# Fitting a minibinder to a Hyphomicrobiales dehydratase

The target, a dehydratase from Hyphomicrobiales: MMGLFLEEFTPGQVFPLGSYTFTAENIRAYSTAFAPVGFHMNADQAEKGLFGKTAAAGFHTCSGWMSCFVASNSKARAQRADKGEALPEIGPSPGIAKVRWPRPVHAGEAISYHTRVVAARLLNSRPGWGMVTFLNEGHNPKGDVVMSFEGKVLVQARSP

The starting design, a 70-residue minibinder: NDEFDEFMKRFLSDAGLDIDFGPDFSEKQKKRVKRAKREFEKLYEENDGNISDEDFLSFLTYVALALSQN

A model of the two together, with the target as the first chain:
């Protein structure tokens, strides 16, 4: 998706990012590695209780999203570059909103990640740039949303 | 902050990203990630580690975008 110029984004467009499989082993390894960390990440660890050994932490599901997002974007940009096509500059993400973990992720589940375009608009204050609003979601095999957040990214336009 | 650095190494490793930014990452990618890290470290310290989930995901998104470009 991040191989597209601003004008190439259409509201409602969906980009599959790939999947990440949560296993009992990687859930346990994640929980062990981050259990002693003394900042707000303990809230995810504290919610595990007796059953936490079988459910992934919320931030672990974000690691799965990040892995798929980077791989998908790198592939899209490489494909465009291989055709000799121009690539947009991508700005920072000025805001994230509506972070939710509606359902737990259990060992054995492969989570499929998608990004949906919510809006794309030119910026009056910064010629040649626009703002794309994305909804990122992870789905379990049953189709339930297990993680979601809305993000914004500055993207170069083809025309100022 | 050694605790923050260790957290970042483990988190990026769990995402399947090389924490040391091996030879496949450009100097521009490395600079962008370093800038995002410094800005987040400042926010973390200014708030005594009380970072919202949204602030953390904003940082992750910034790093992901930096690593997505050459």
């Amino acid at each position: 998706m991040m191989g597209l110029f601003l004008e190439e984004f259409t509201p409602g467009q969906v980009f599959p990012l790939g999947s990440y499989t949560f296993t009992a082993e990687n859930i346990r390894a994640y929980s062990t590695a981050f259990a002693p960390v003394g900042f707000h990440m303990n809230a995810d660890q504290a919610e595990k209780g007796l059953f936490g050994k079988t459910a992934a932490a919320g931030f672990h599901t974000c690691s799965g999203w990040m892995s798929c997002f980077v791989a998908s974007n790198s592939k899209a940009r490489a494909q465009r570059a291989d055709k000799g096509e121009a690539l947009p500059e991508i700005g920072p993400s000025p805001g994230i909103a509506k972070v939710r973990w509606p359902r737990p992720v259990h060992a054995g589940e492969a989570i499929s990640y998608h990004t949906r375009v919510v809006a794309a608009r030119l910026l009056n204050s910064r010629p040649g740039w626009g703002m794309v609003t994305f909804l990122n979601e992870g789905h379990n095999p049953k189709g339930d949303v297990v993680m979601s957040f809305e993000g914004k990214v500055l993207v170069q336009a083809r025309s100022p | 902050n050694d605790e923050f650095d260790e957290f970042m190494k483990r988190f990026l490793s769990d995402a399947g990203l090389d924490i040391d930014f091996g030879p496949d990452f450009s100097e521009k990618q490395k600079k962008r990630v370093k800038r995002a890290k410094r800005e987040f470290e400042k926010l973390y310290e200014e708030n005594d580690g009380n970072i919202s989930d949204e602030d953390f995901l904003s940082f992750l998104t910034y790093v992901a975008l930096a690593l997505s470009q050459n």

The site is largely hydrophobic. Binder helices 1 and 2 lie against target F34, V37, F39, S63 and M66. Binder helix 4 runs from target W101 and V99, past F59 and I96, to F69, N73 and I90.

Plausible as they may be, all structures and binding effects here are computed, not measured. Each mutant is built on and compared with the current lead, the best design so far. Changes are always in the binder, and target residues are identified as such.

## Along helix 4

The first mutant combines L to V at position 60, Y to W at 62 and V to Q at 63. In a word, the prediction is worse, and by a wide margin. Originally, L60 grazes target C62 and M66, Y62 rests on target P92, and V63 meets target M66. The mutant cannot be placed reliably, so contacts cannot identify the culprit.

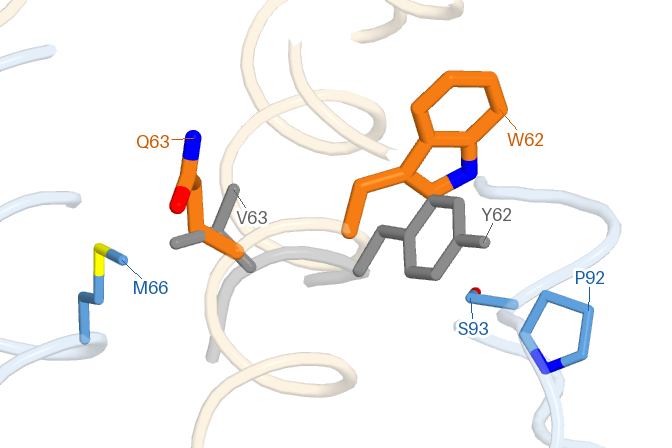
Y to W at 62 and V to Q at 63, overlaid on the earlier pose, with old side chains gray, new ones orange, and target M66, P92 and S93 blue. Dashes in these pictures mark polar contacts in a single prediction; the text counts only contacts that most of the models share.

Next comes S to V at position 68, which I expect from the modelling to strengthen binding greatly. Serine hydrogen-bonds to target N73. Valine gives up that bond but nestles among target M2, F69, V70 and N73, while its backbone bonds to target R77. This mostly nonpolar patch seems to reward hydrocarbon over a hydroxyl. The mutant becomes the current lead.

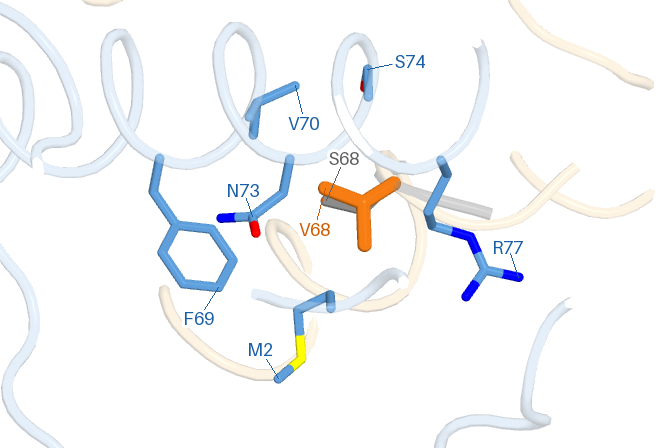
S to V at 68, among target M2, F69, V70, N73 and R77.

With F to M at position 7, T to F at 61 and V to T at 68, the predicted grip loosens sharply. M7 trades target F34 for M41, and F61 reaches beyond target I96 to W65, S93, G151 and V153. T68 loses target M2 and F69. Restoring a hydroxyl there may undo valine's benefit, though no change is isolated.

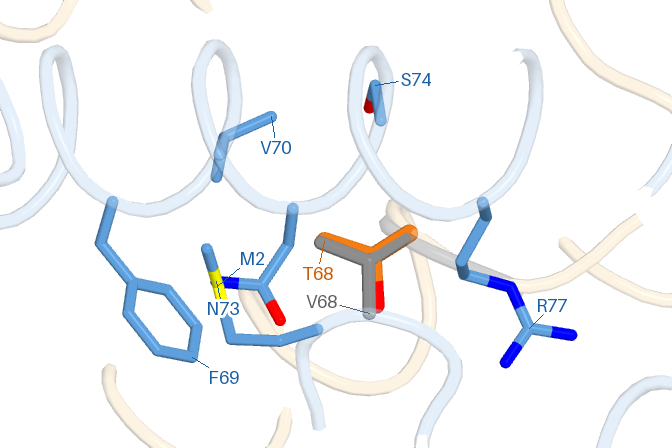
V to T at 68, with target M2, F69, V70 and N73.

Grafting R to A at position 10, D to V at 14 and T to F at 61 onto the current lead leaves its computed grip about the same. A10 still touches target A33, V14 adds target Y30 and H60, and F61 again reaches target W65, S93 and V153. Phenylalanine is thus tolerable in this company, but none of these changes is kept.

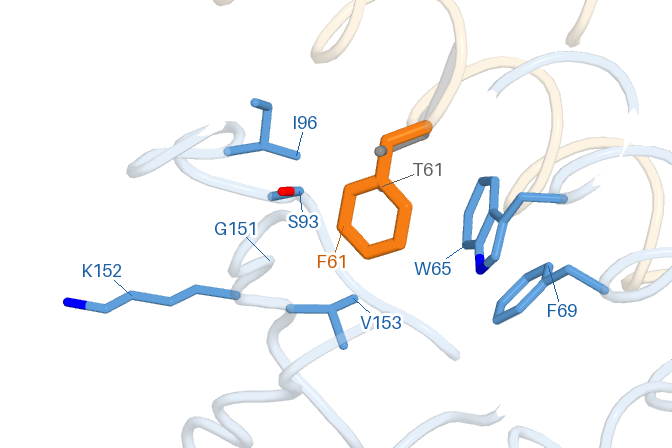
T to F at 61, with target W65, S93, I96 and V153.

## Helix 2 and the ends of helix 4

If I had to sum up the prediction for A to D at position 15, it would be much worse. Alanine sits against target S63, its backbone bonded to target S67. Aspartate finds no lasting contact, and neighbouring L12 and L17 leave target M66. A larger, charged group probably fits poorly so close to the target helix.

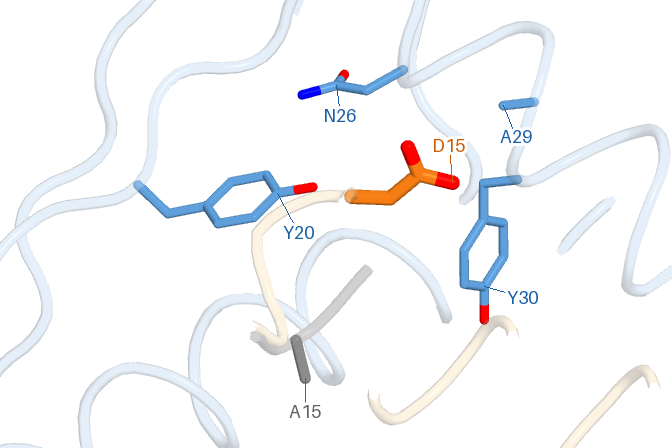
A to D at 15, with the old binder overlaid on the new pose near target Y20, N26, A29 and Y30.

For L to A at position 65, my guess from the calculation is far weaker binding. Leucine fills the space between target M2, F69, I90 and V153, whereas alanine only brushes target F69, I90 and G91. Shortening the side chain likely leaves a hydrophobic pocket empty.

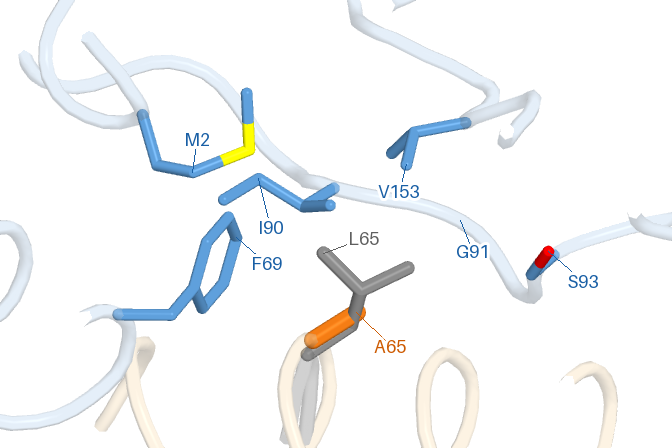
L to A at 65, with target M2, F69, I90 and V153.

With D to N at position 53, the modelled grip loosens drastically. Aspartate lies against target V99 and W101, and the mutant has no dependable bound arrangement. The side chains are nearly the same size, so the charge may matter, but the contacts do not explain the result.

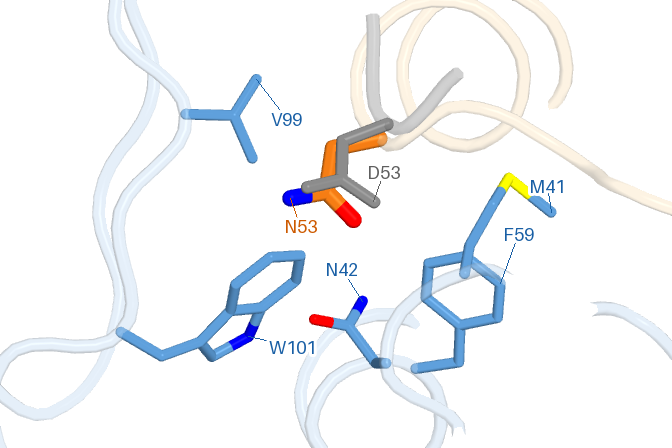
D to N at 53, overlaid on the earlier pose near target F59, V99 and W101.

Adding D to F at position 20, A to V at 36 and Y to N at 62 greatly improves the predicted grip. None of the replaced residues holds the target steadily in the current lead. Now the binder shifts, and F20 settles among target Y30, F34, M41 and S63, with a backbone bond to target S67. N62 meets target P92 and bonds to the backbone of target S93, while V36 makes no lasting contact. Burying a ring and satisfying a backbone polar group could both help, although their shares are unknown. All three changes enter the current lead.

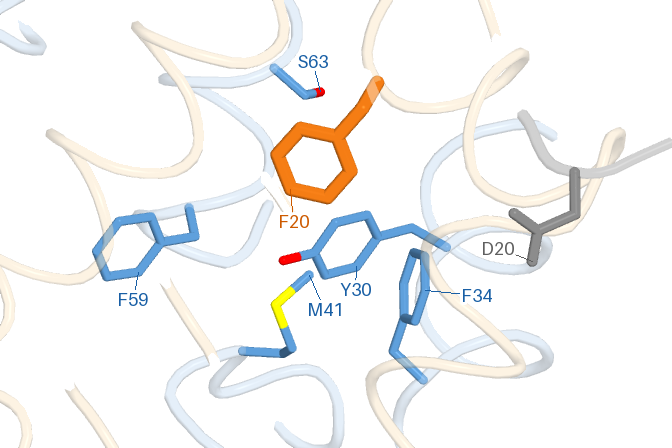
D to F at 20, with the old binder overlaid on the new pose near target Y30, F34, M41 and S63.

## The hydrophobic faces of helices 1 and 4

Take F to L at position 7, F to L at 11 and S to G at 58. The prediction, in a word, is better. L7 keeps target V37, F39 and M41, L11 keeps target F34, and G58 only skims target I96, where serine packed. Elsewhere, F20 exchanges target F34 for M66, and T61 gains target I96. Smaller side chains may let their neighbours settle differently. The changes are carried forward together.

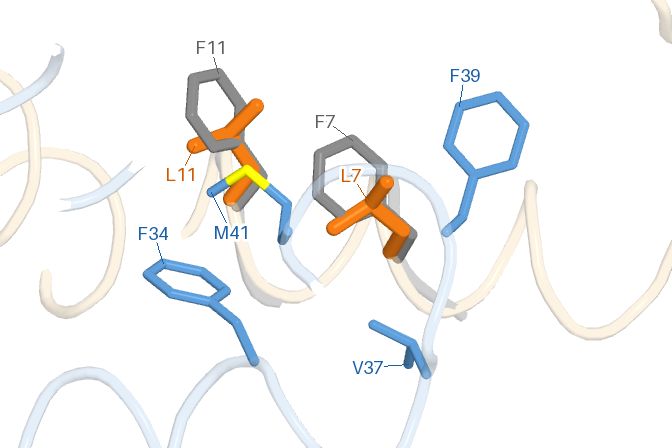
F to L at 7 and 11, with target F34, V37, F39 and M41.

I expect L to P at position 57, N to Q at 62 and L to A at 65 to weaken binding severely. P57 loses target F59 and F149, Q62 keeps the bond to target S93 but loses P92, and A65 withdraws from its pocket. That alanine was already costly alone, and proline, lacking a backbone NH, may also disturb helix 4.

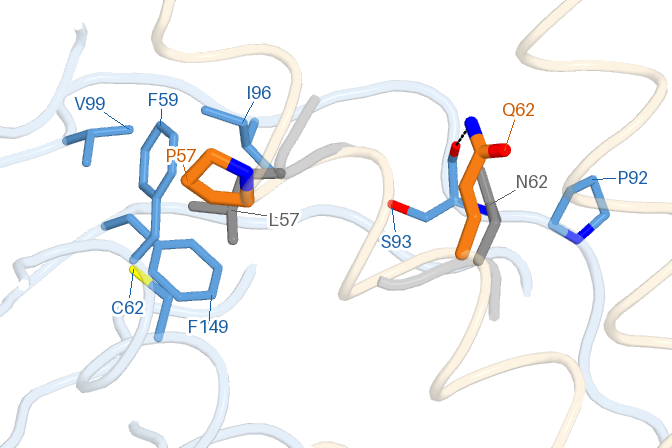
L to P at 57 and N to Q at 62, with target F59, P92, S93 and F149.

For the mutant with L to F at position 7, F to N at 21 and F to L at 56, the computed grip is far looser. F7 swaps target M41 for F34, N21 lets go of target M66 and V70, and L56 keeps target F59 but loses H40 and M41. Since earlier leads carry F7, the rings lost at 21 and 56 are the likelier causes.

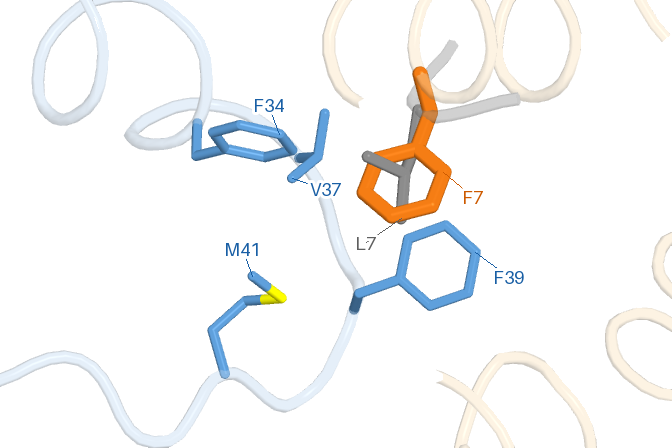
L to F at 7, with target F34, V37, F39 and M41.

Introducing E to Q at position 3, R to K at 10 and V to L at 68 leaves the predicted grip essentially unchanged. Q3 and K10 lose hydrogen bonds to the target backbone at G38 and A33, respectively, while L68 adds target M2, S74 and I90. Gains and losses may cancel, and the current lead stands.

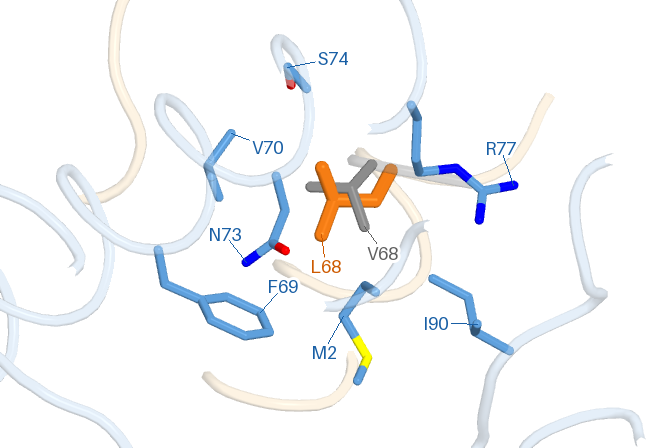
V to L at 68, with target M2, F69, V70, S74 and I90.

Summed up briefly, L to R at position 7, I to F at 51 and F to I at 56 are predicted to be far worse. R7 retains only target V37, F51 loses the backbone bond to target H40, and I56 trades target H40 and M41 for F39. A charge on a nonpolar patch is a plausible cost, but so are the other losses.

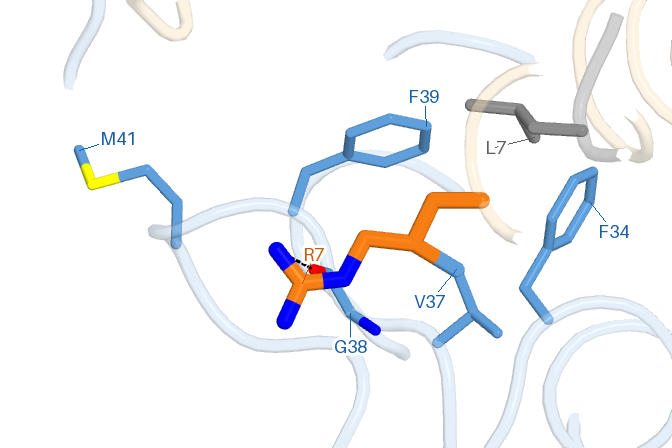
L to R at 7, with target V37, F39 and M41.

## Around the start of helix 1

My expectation for D to E at position 2 is that binding stays about the same. Neither acid makes steady contact with the target, so an extra methylene probably has little to act on. The change is not kept.

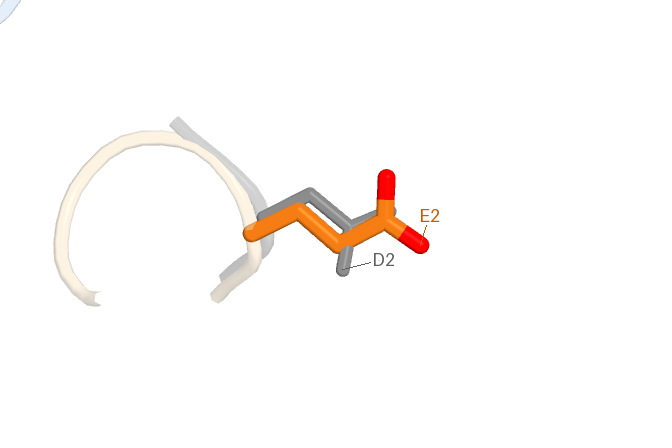
D to E at 2, with no target residue near enough to draw.

With E to A at position 6, the modelled grip neither tightens nor loosens appreciably. Both residues touch target V37, which suggests that the contact does not need the carboxylate. The current lead keeps E6.

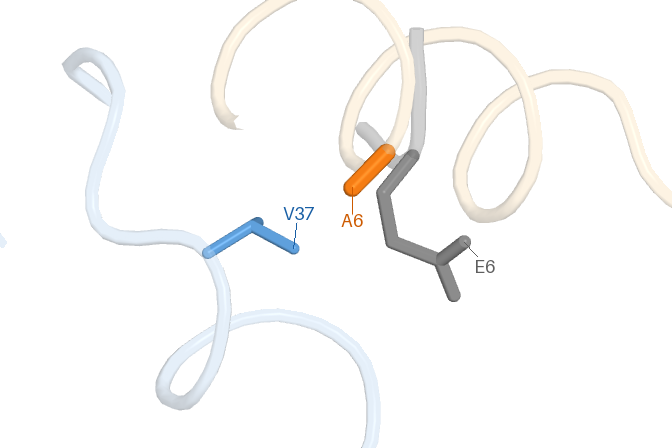
E to A at 6, beside target V37.

Grafting on E to H at position 3, F to M at 20 and Q to L at 69 leaves the computed grip much as it is. H3 keeps only target V37, and L69 replaces a hydrogen bond to target I90 with packing. M20 covers target Y30, F34, M41 and S63, much like the ring, so a flexible hydrophobic residue seems acceptable there. Nothing is carried forward.

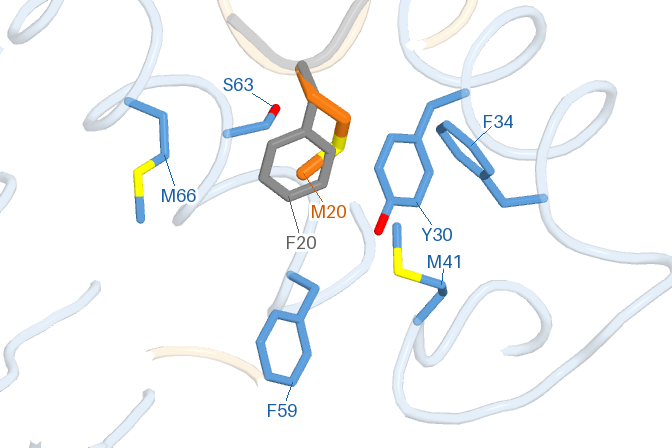
F to M at 20, with target Y30, F34, M41, S63 and M66.

## The middle of helix 4

For N to W at position 62, the predicted verdict is worse, and markedly so. Tryptophan still bonds to the backbone of target S93 but loses target P92, while L7 and F20 both slip off target M41. The bulky ring may nudge the whole binder, a reading consistent with the first mutant, which also carries W62.

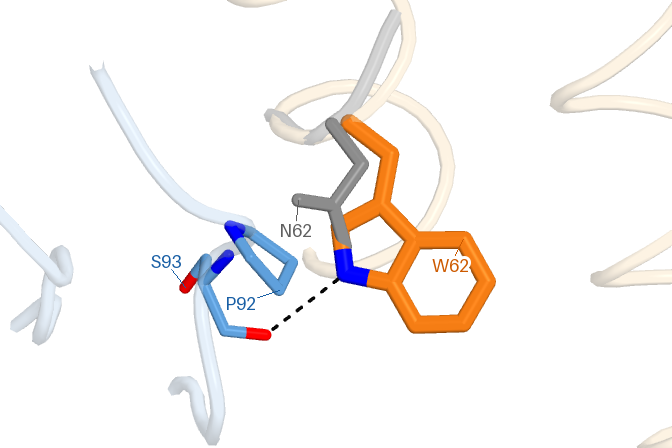
N to W at 62, beside target P92 and S93.

Given L to M at position 11, G to L at 16 and L to F at 65, I expect much weaker binding. M11 merely grazes target F34, although L16 now packs against target Y30 and F34, and F65 adds target F134. Meanwhile E3 and E6 lose target V37, and L7 loses target M41. The added bulk may unseat helix 1, so new local contacts need not mean a better fit.

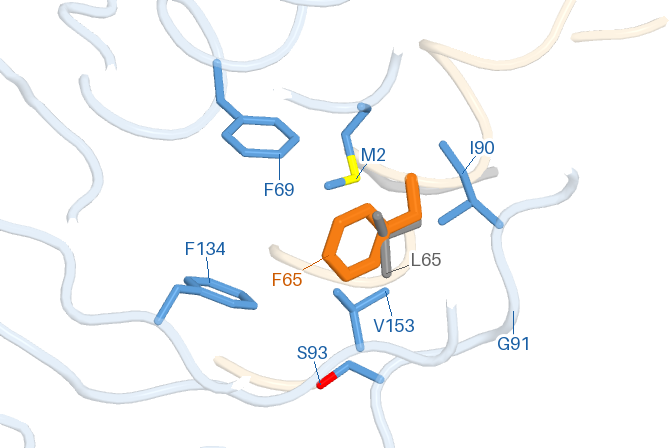
L to F at 65, with target M2, F69, F134 and V153.

Putting L to W at position 57, L to W at 60 and V to W at 68 into the current lead greatly loosens its predicted grip. Beforehand, L57 sits among target F59, C62, I96, V99 and F149, L60 touches target F59, and V68 covers target F69 and V70. The mutant yields no trustworthy placement. Overcrowding is likely, but there are no contacts to confirm it.

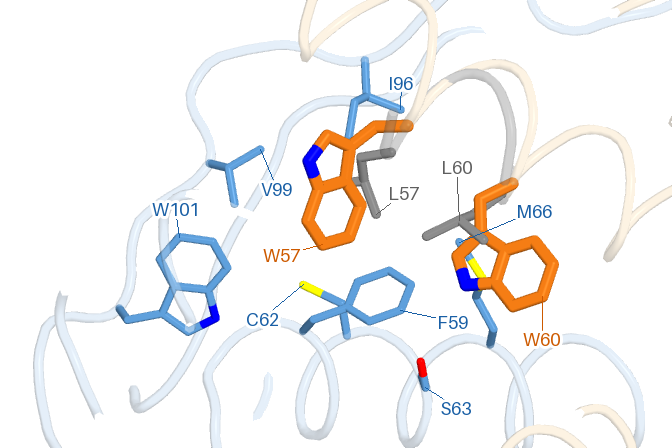
L to W at 57 and 60, overlaid on the earlier pose near target F59, C62, M66 and I96.

## The whole interface

The best design carries F to L at positions 7 and 11, D to F at 20, A to V at 36, S to G at 58, Y to N at 62 and S to V at 68. Its interface is modelled with confidence, and it is predicted to bind far better than the start.

Its sequence: NDEFDELMKRLLSDAGLDIFFGPDFSEKQKKRVKRVKREFEKLYEENDGNISDEDFLGFLTNVALALVQN

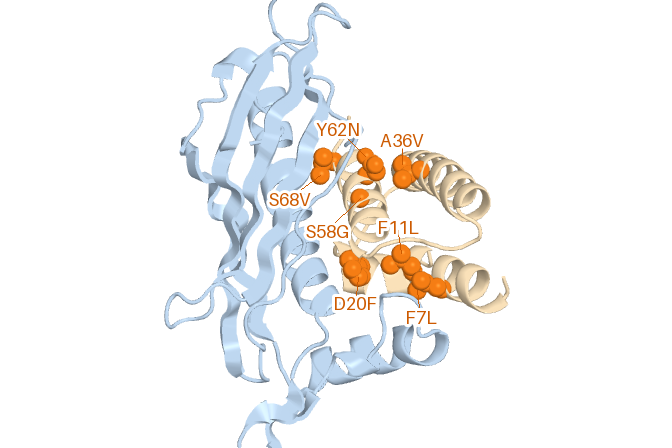
The final complex, with the target pale blue, the binder pale orange and side chains that differ from the start as orange spheres.

The predictions favor well-fitted hydrophobic side chains along helix 4. The clearest cases are leucine at 65, in the pocket by target M2, F69 and V153, and valine at 68, against target F69 and V70. Combined changes also point, less directly, to F56 and L57 around target F59, a large nonpolar residue at 20, F21 beside target M66, and leucines at 7 and 11.

Among the small and polar residues, they favor alanine at 15, aspartate at 53, which hydrogen-bonds to target H40 in the final model, and a compact asparagine at 62, bonded to the backbone of target S93. Positions 2 and 6 tolerate the changes tried. The predictions argue against putting an acid at 15, neutralizing 53, trimming 65 to alanine or placing tryptophan at 62. More tentatively, they discourage a charge at 7, proline at 57 and crowding helix 4 with several large rings at once.